Reshaping a minibinder against a putative ribosomal protein L31

The surface that the binder covered was a patch of helix and neighbouring loop on the putative 60S ribosomal protein L31 from Oxymonadida. It offered a tryptophan, a proline, and several isoleucines, glycines and asparagines, along with many positively charged lysines and arginines. The binder was a 66-residue minibinder with three helices. Every structure and every effect on binding described here was computed rather than measured.

Target sequence: MVKGTAQPKKKIQRRDKGPKAIELTIHLHKALHDTQFKKRANRAIKTIRGRAKKLLRTRDVRIDPQVNGYVWKNGIRNVPNRIRVRFERKINDKEDAKDKYFVEVKFLDVKSFHNLKSKRAEVSSK

Starting binder sequence: QSRRELFREFMAAAQGMSLEEQVQLARNVVDSLKAAGKEGSDAYEFFKPYYENLLEEYEEMMRAQQ

Backbone model:
């Protein structure tokens, strides 16, 4: 028996490839610190999109309507301080797609942000 | 009709729609408000920039897929 060896769960080497899902809390108030009031909701959406692009290495980010609903619910200026989202990276089926993957951004309706850490989640089946 | 009620109805109707469909729905809302002479109302001042944001998201999505 090999002591102290944590065997990988999967046989494929760990490269950042394939379907992947991440749940995280985005702190919108920090991203909006110096943003003009009339641009705050738009900037919040761009912040969420930018975070997804960086984490999941694709420019094809598709934001679910529920995310827009949450961000804009109190008007263009009164953006909630935080949002819990799920980023789901899926294989792009189109042969002529510029990016091999696309990301769906889904809203997670949580009662509290207390002790919510970033975590890997199961990718929904196609 | 208040901005909150209109937005709630919009989000309910948009459930299950693609981004393209939502852009068209938001455009229809803005156009209806203009036709009713409600440019300057709270509803119009909310939905015009909301529609513009959705359109920008759609255009960004299309650029990423080209």
């Amino acid at each position: 028996m090999v002591k102290g060896t944590a065997q990988p769960k999967k046989k494929i080497q760990r490269r950042d490839k394939g379907p992947k899902a991440i749940e995280l809390t985005i702190h919108l108030h920090k991203a909006l610190h110096d943003t003009q009031f009339k641009k705050r909701a738009n900037r919040a959406i761009k912040t969420i999109r930018g975070r997804a692009k960086k984490l999941l290495r694709t420019r094809d980010v598709r934001i679910d309507p529920q995310v827009n609903g949450y961000v804009w619910k109190n008007g263009i200026r009164n953006v909630p301080n935080r949002i819990r989202v799920r980023f789901e990276r899926k294989i792009n089926d189109k042969e002529d797609a510029k990016d091999k993957y696309f990301v769906e951004v889904k809203f997670l309706d949580v009662k509290s942000f207390h002790n919510l850490k970033s975590k890997r989640a199961e990718v929904s089946s196609k | 009709q208040s901005r909150r009620e209109l937005f709630r109805e919009f989000m309910a109707a948009a459930q299950g729609m693609s981004l393209e469909e939502q852009v068209q729905l938001a455009r229809n809302v803005v156009d209806s408000l203009k036709a009713a002479g409600k440019e300057g109302s709270d509803a119009y001042e909310f939905f015009k920039p909301y529609y513009e944001n959705l359109l920008e998201e759609y255009e960004e999505m299309m650029r990423a897929q080209q």

In the starting model, the binder's first helix laid F7 against target G69, W72 and K73, and M11 against target P65 and G69. Q22, on the second helix, also rested on target P65. Along the third helix, F46 met target W72 and G75, Y50 met target N68 and W72, and N53 met target N42 and W72. Farther along, binder E56 and E60 formed salt bridges with target K46 and K53, respectively. Each trial was built on and compared with the current lead, the best design up to that point, which at first was the starting binder.

Trial 1 made the substitution L54V in the binder's third helix, where the leucine only grazed target N68. Predicted affinity was about the same. Valine kept that faint contact, which suggested that the longer reach of leucine added little. The current lead was retained, as it was whenever a trial ended level.

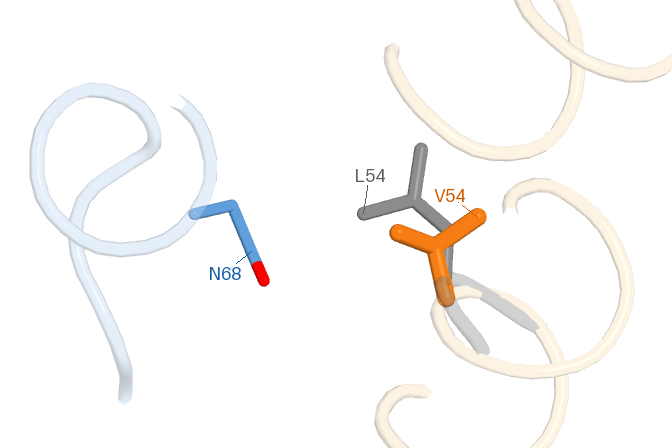
Binder substitution L54V beside target N68, with the old side chain in gray, the new one in orange and the target residue in blue. Only one of the repeated predictions is pictured each time, with dashes for its possible hydrogen bonds; only those that persist from model to model count as bonds in the text.

Trial 2 introduced E60P, replacing the third-helix glutamate that paired with target K53. The variant came out behind in the prediction and was dropped. It could not be placed reliably on the target, so its contacts were unknown. Proline has no charge to offer a lysine and lacks the backbone hydrogen that a regular helix needs, and either feature could have been responsible.

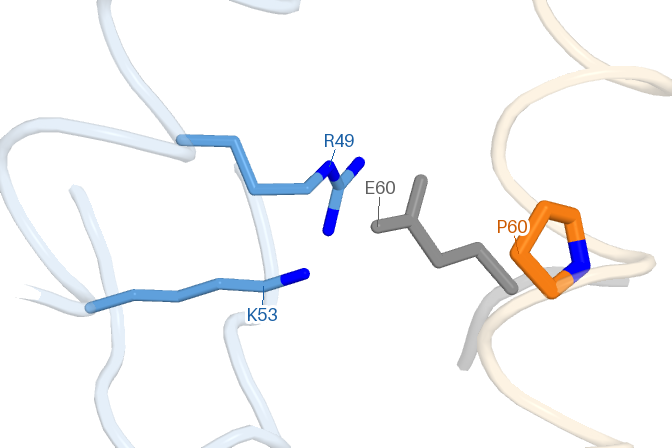
Binder substitution E60P, shown with target R49 and K53.

Trial 3 returned to the binder leucine that brushed target N68, this time with L54I. The prediction put it level with the current lead. Isoleucine also made only glancing contact with N68, so the position seemed indifferent to the choice among these aliphatic side chains.

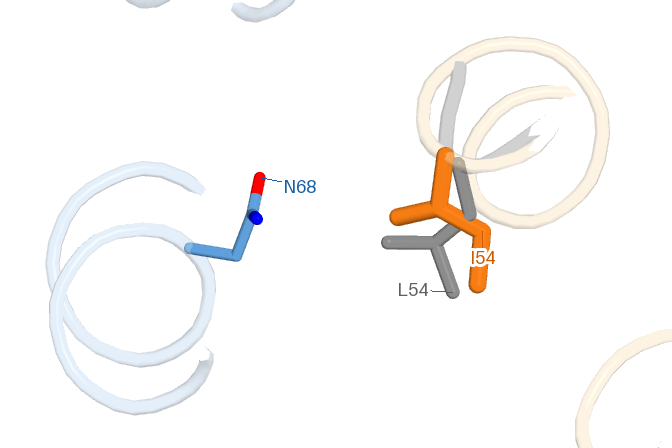
Binder substitution L54I next to target N68.

Trial 4 tested A36S on the binder's second helix, at an alanine with no lasting contact with the target. The substitution was expected to leave affinity essentially unchanged. Serine did not engage the target either, and its added hydroxyl presumably had no partner within reach across the interface.

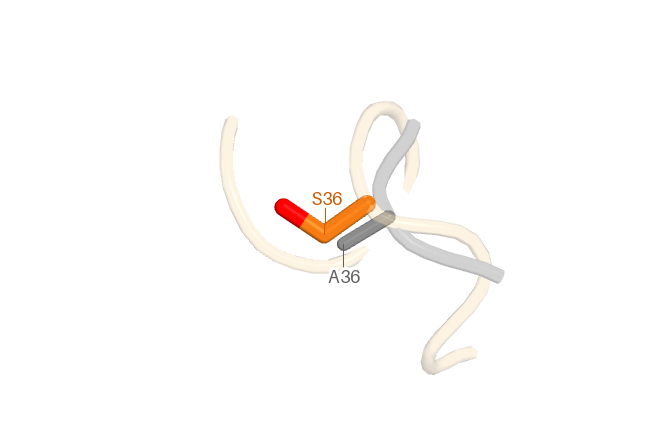
Binder substitution A36S, with no target residue near enough to be drawn.

Trial 5 changed the binder's last residue with Q66Y. The glutamine sat just beyond the third helix and lightly touched target K98. Neither design came out clearly ahead in the prediction. Tyrosine merely skimmed the same lysine, perhaps because a chain end is often too mobile to hold a ring firmly against a surface.

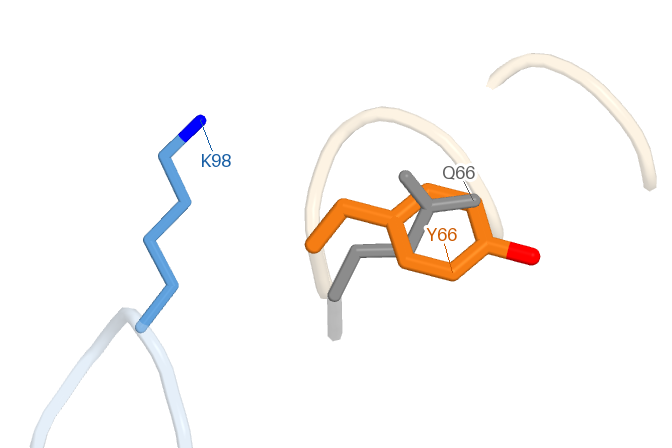
Binder substitution Q66Y near target K98.

Trial 6 moved to the start of the binder's first helix with R4S, where the arginine had marginal contact with target K73 and N74. Predicted affinity hardly moved. Serine made no persistent contact with the target, so what the arginine had offered was probably of little value in this design.

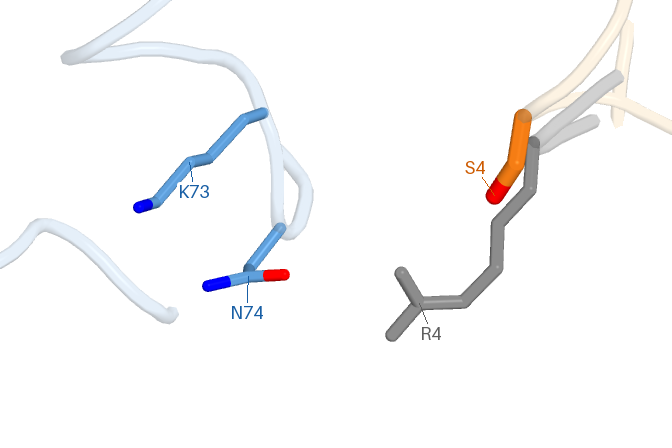
Binder substitution R4S, with target K73 and N74.

Trial 7 made P49L in the binder's third helix, where the proline only just reached target W72 and I76. This variant came out ahead in the prediction. Leucine settled against target I76, and binder F46 also gained contact with that isoleucine. The likely reason was better coverage of a hydrophobic side chain, although removing a proline may also have steadied the helix. P49L was carried forward in the current lead.

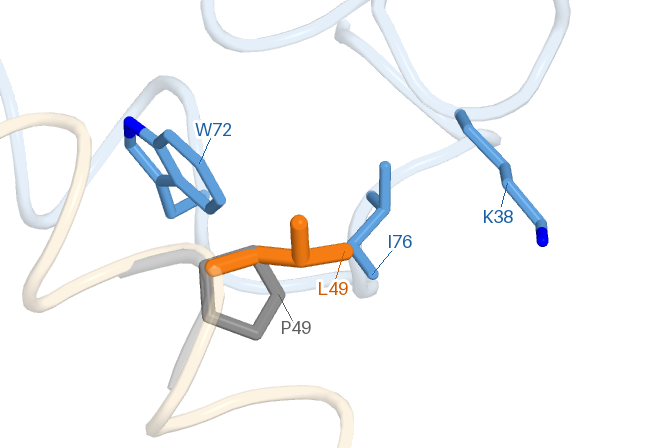
Binder substitution P49L among target K38, W72 and I76.

Trial 8 reversed a charge on the third helix with E57R, at a glutamate that formed a salt bridge with target R49. Predicted affinity was far lower, and the substitution was discarded. No dependable bound arrangement emerged. A plausible explanation was that a long, positively charged side chain beside target R49 brought both repulsion and crowding.

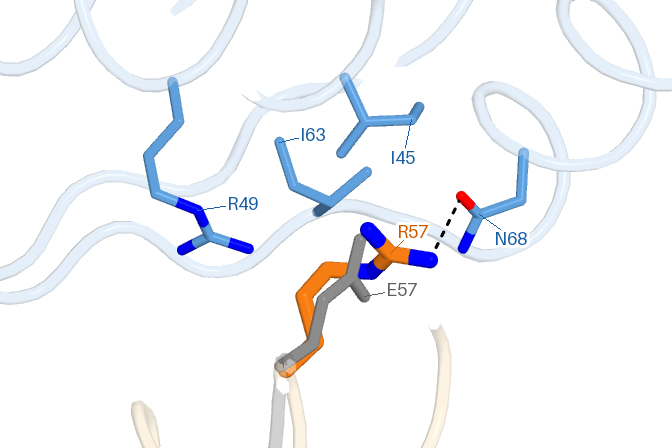
Binder substitution E57R, shown with target I45, R49, I63 and N68.

Trial 9 applied M11A to the first-helix methionine that lay over target P65 and G69. The substitution was expected to reduce affinity greatly, so methionine stayed. The variant's position on the target was uncertain. Proline and glycine present a shallow surface that a flexible, nonpolar side chain can cover, and alanine was probably too short to do so.

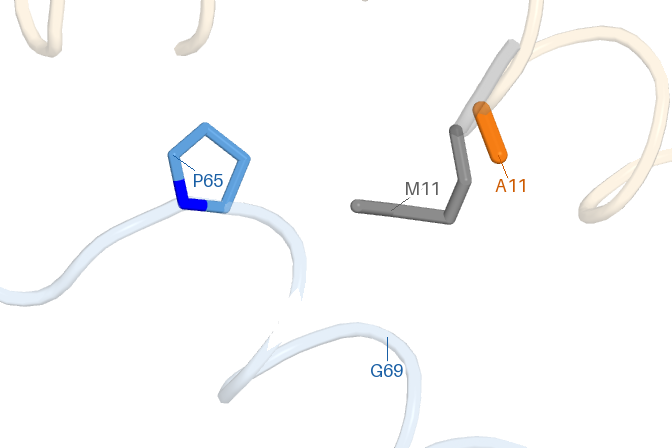
Binder substitution M11A with target P65 and G69, the variant superimposed on the pose of the earlier design.

Trial 10 tried R3D near the beginning of the binder, where the arginine skirted target K73, N74 and G75. The result was a near tie in predicted affinity, and the current lead stood. Aspartate held no regular contact with the target. A negative charge might seem suited to so basic a surface, but here it apparently found nothing to pair with.

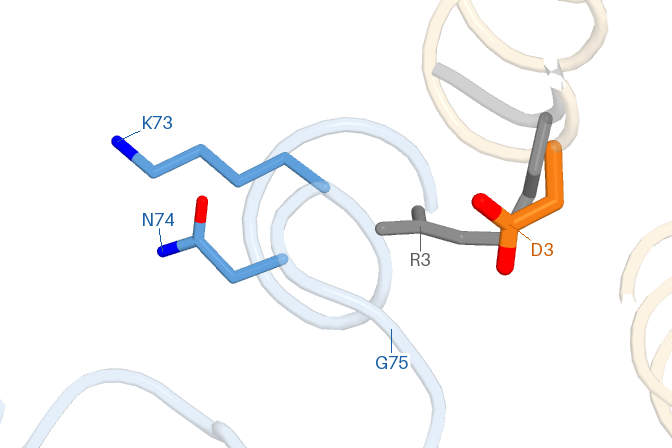
Binder substitution R3D near target K73, N74 and G75.

Trial 11 made F7T in the first helix, at the phenylalanine whose ring rested on target G69, W72 and K73. The variant fell far behind in the prediction and was set aside. Its modelled placement was too uncertain to read contacts from. Threonine is small, partly polar and less suited to a helix, and it likely could not fill the space above the glycine and beside the tryptophan.

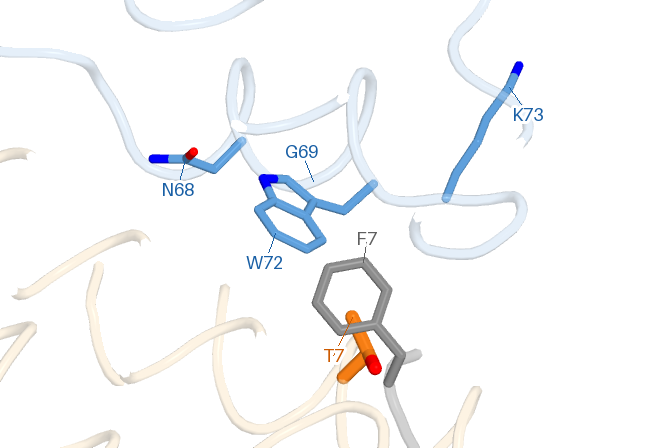
Binder substitution F7T, with target N68, G69, W72 and K73.

Trial 12 tested F7W, again replacing the ring that sat against target G69, W72 and K73. Predicted affinity was lower, though the loss was smaller than with threonine. Tryptophan still lay on target G69 and W72 but no longer on K73, while binder N53 picked up contact with target N42. Together, the two trials suggested a site that suited an aromatic ring of about the size of phenylalanine, which was kept.

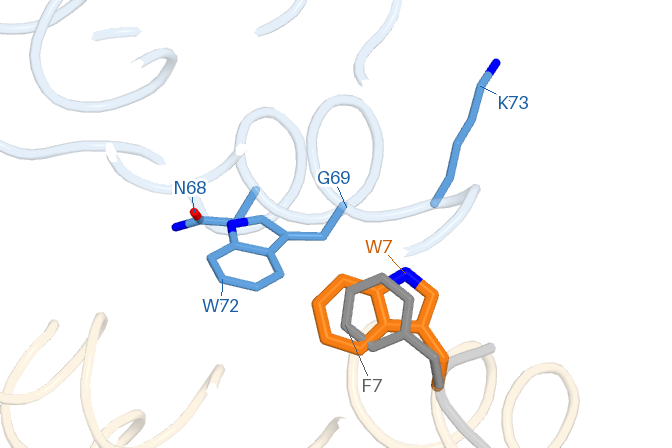
Binder substitution F7W against target N68, G69, W72 and K73.

Trial 13 introduced Q65D at the end of the third helix, where the glutamine lightly brushed target R62 and K94. It came out behind the current lead in the prediction and was not adopted. Aspartate only grazed target R59 and K98. Binder A14 gained contact with target P65, but binder F46 came away from target I76, and a backbone hydrogen bond between binder Q66 and target K98 disappeared. Such scattered changes hinted that the whole binder had shifted to a less favorable position.

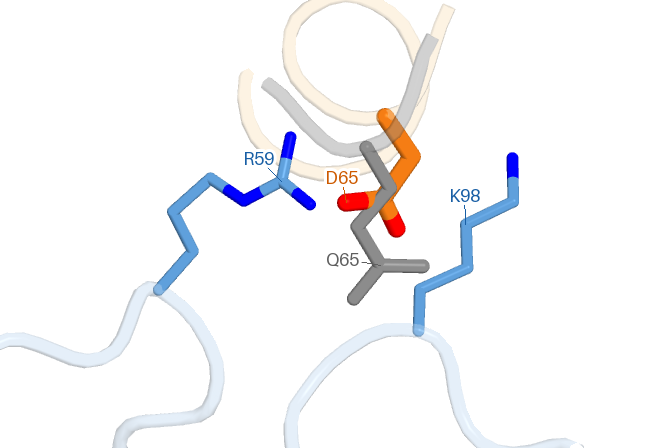
Binder substitution Q65D with target R59 and K98, the old binder superimposed on the new pose.

Trial 14 made E57Q, exchanging the glutamate that paired with target R49 for a neutral amide of similar size. The substitution was expected to enhance affinity, and it joined P49L in the current lead. In place of the salt bridge, glutamine nestled against target I45 and I63 and formed a hydrogen bond with target N68. An amide is less costly than a charged group to bury beside isoleucines, which may explain the gain. It also suggested that E57R had suffered from the charge or bulk of arginine more than from the missing salt bridge.

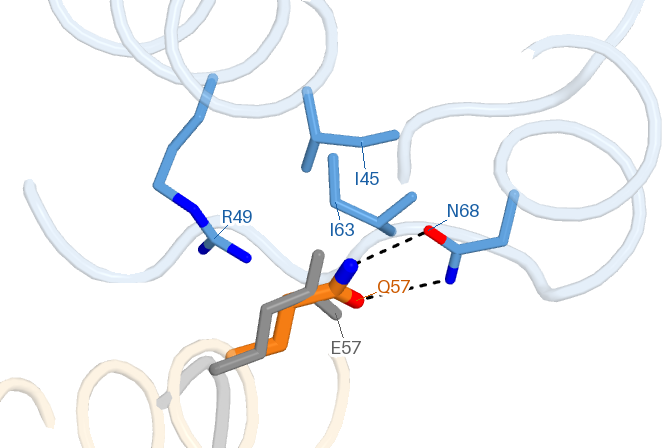
Binder substitution E57Q among target I45, R49, I63 and N68.

Trial 15 tested M61Y, one turn farther along the third helix, where the methionine had no consistent contact with the target. Predicted affinity was higher. Tyrosine lay against target R62, and binder Q65 gained a hydrogen bond to target D60, while binder A64 lost its contact with target R59. Aromatic rings pair well with the flat, charged end of an arginine, so the tyrosine probably gave this end of the helix a new foothold. The variant became the current lead.

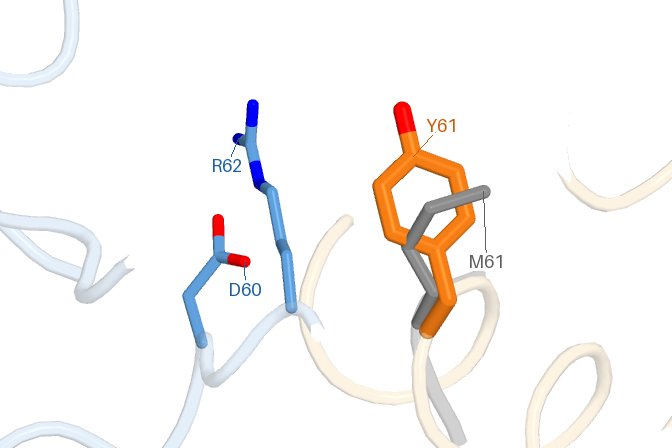
Binder substitution M61Y beside target D60 and R62.

Trial 16 combined A13K in the first helix with D42E and N53M in the third. Neither A13 nor D42 had any stable contact with the target, whereas N53 rested on target W72. The combination came out ahead in the prediction, and all three substitutions were carried forward. K13 and E42 remained out of contact, but M53 spread across target N42, I45, N68 and W72. Binder Q57 now leaned on target I63 and no longer on I45, and binder E60 gained a salt bridge with target R49. The contacts were consistent with methionine filling a partly hydrophobic hollow, but none of the three substitutions was tested alone, so the gain belonged to the set.

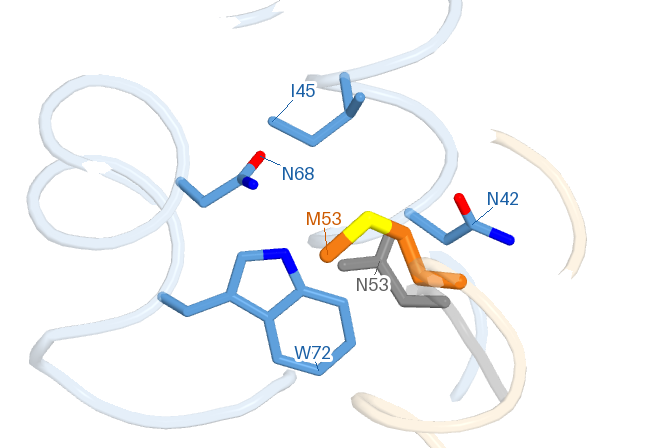
Binder substitution N53M, with target N42, I45, N68 and W72.

Trial 17 applied M53Y to that same methionine, seated among target N42, I45, N68 and W72. This substitution was expected to reduce affinity, and methionine was retained. Tyrosine touched the same residues and added a hydrogen bond to target N68, while binder Q57 gained one to target R49. However, binder L49 lost contact with target W72, binder Q57 left target I63, and the salt bridge from binder E56 to target K46 broke. The rigid ring seemed to fit only by unsettling its neighbours, at a cost that the new hydrogen bonds did not repay.

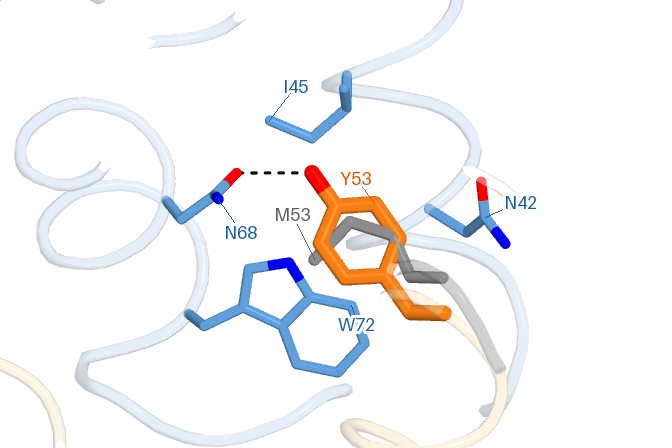
Binder substitution M53Y among target N42, I45, N68 and W72.

Trial 18 made E45R early in the third helix, where the glutamate formed a salt bridge with target K38 and lay against target I76. Predicted affinity stayed about where it had been, and so the current lead was kept. Arginine made only slight contact with either residue. The contacts did not explain why this cost so little, though salt bridges exposed to water often contribute weakly.

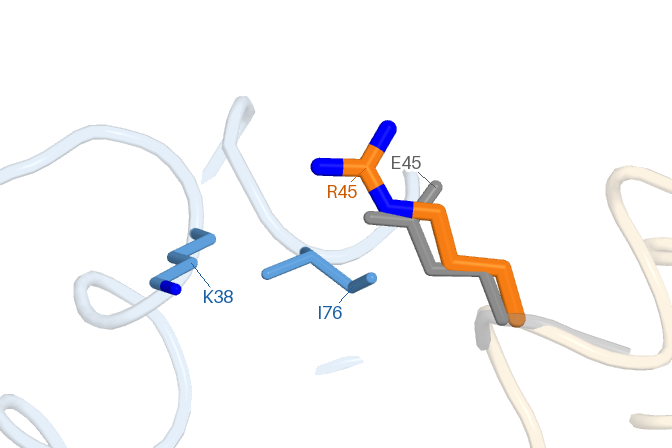
Binder substitution E45R near target K38 and I76.

The best design overall was the one from trial 16, which carried A13K, D42E, P49L, N53M, E57Q and M61Y. It came out far ahead of the starting binder in the prediction, and its interface was modelled with confidence.

Final binder sequence: QSRRELFREFMAKAQGMSLEEQVQLARNVVDSLKAAGKEGSEAYEFFKLYYEMLLEQYEEYMRAQQ

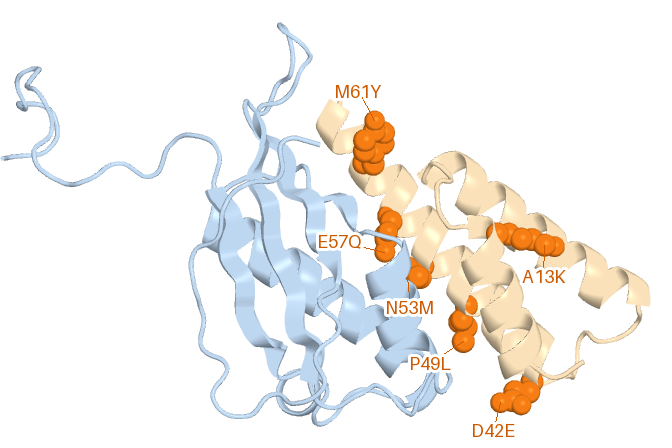
The whole final complex, with the target in pale blue, the binder in pale orange and the side chains that differ from the start as orange spheres.

Taken together, the predictions favored a binder that covered target P65, G69, W72 and I76 with nonpolar side chains of fitting size. On the binder's first helix, that meant phenylalanine at position 7 and methionine at 11. On the third, it meant leucine at 49 and a flexible methionine at 53, although the latter was shown to improve on asparagine only as part of a set. Binder F46 and Y50 also lay against target W72 but were never varied. Farther along, the predictions favored a neutral glutamine at 57, able both to meet target I63 and to hydrogen-bond with target N68, and a tyrosine at 61 against target R62. Glutamate at 60, paired with target R49 and K53, and glutamine at 65, bonded to target D60, each fared better than the single alternative tried.

The predictions disfavored small side chains at binder positions 7 and 11 and arginine at 57 most strongly, followed by bulkier rings at 7 and 53, proline at 60 and aspartate at 65. The substitutions tried at 3, 4, 36, 45, 54 and 66 made little difference. Although the target surface was rich in positive charge, adding negative charge to the binder brought no predicted gain where it was tried, and the designs that advanced were those with closer modelled packing along the third helix.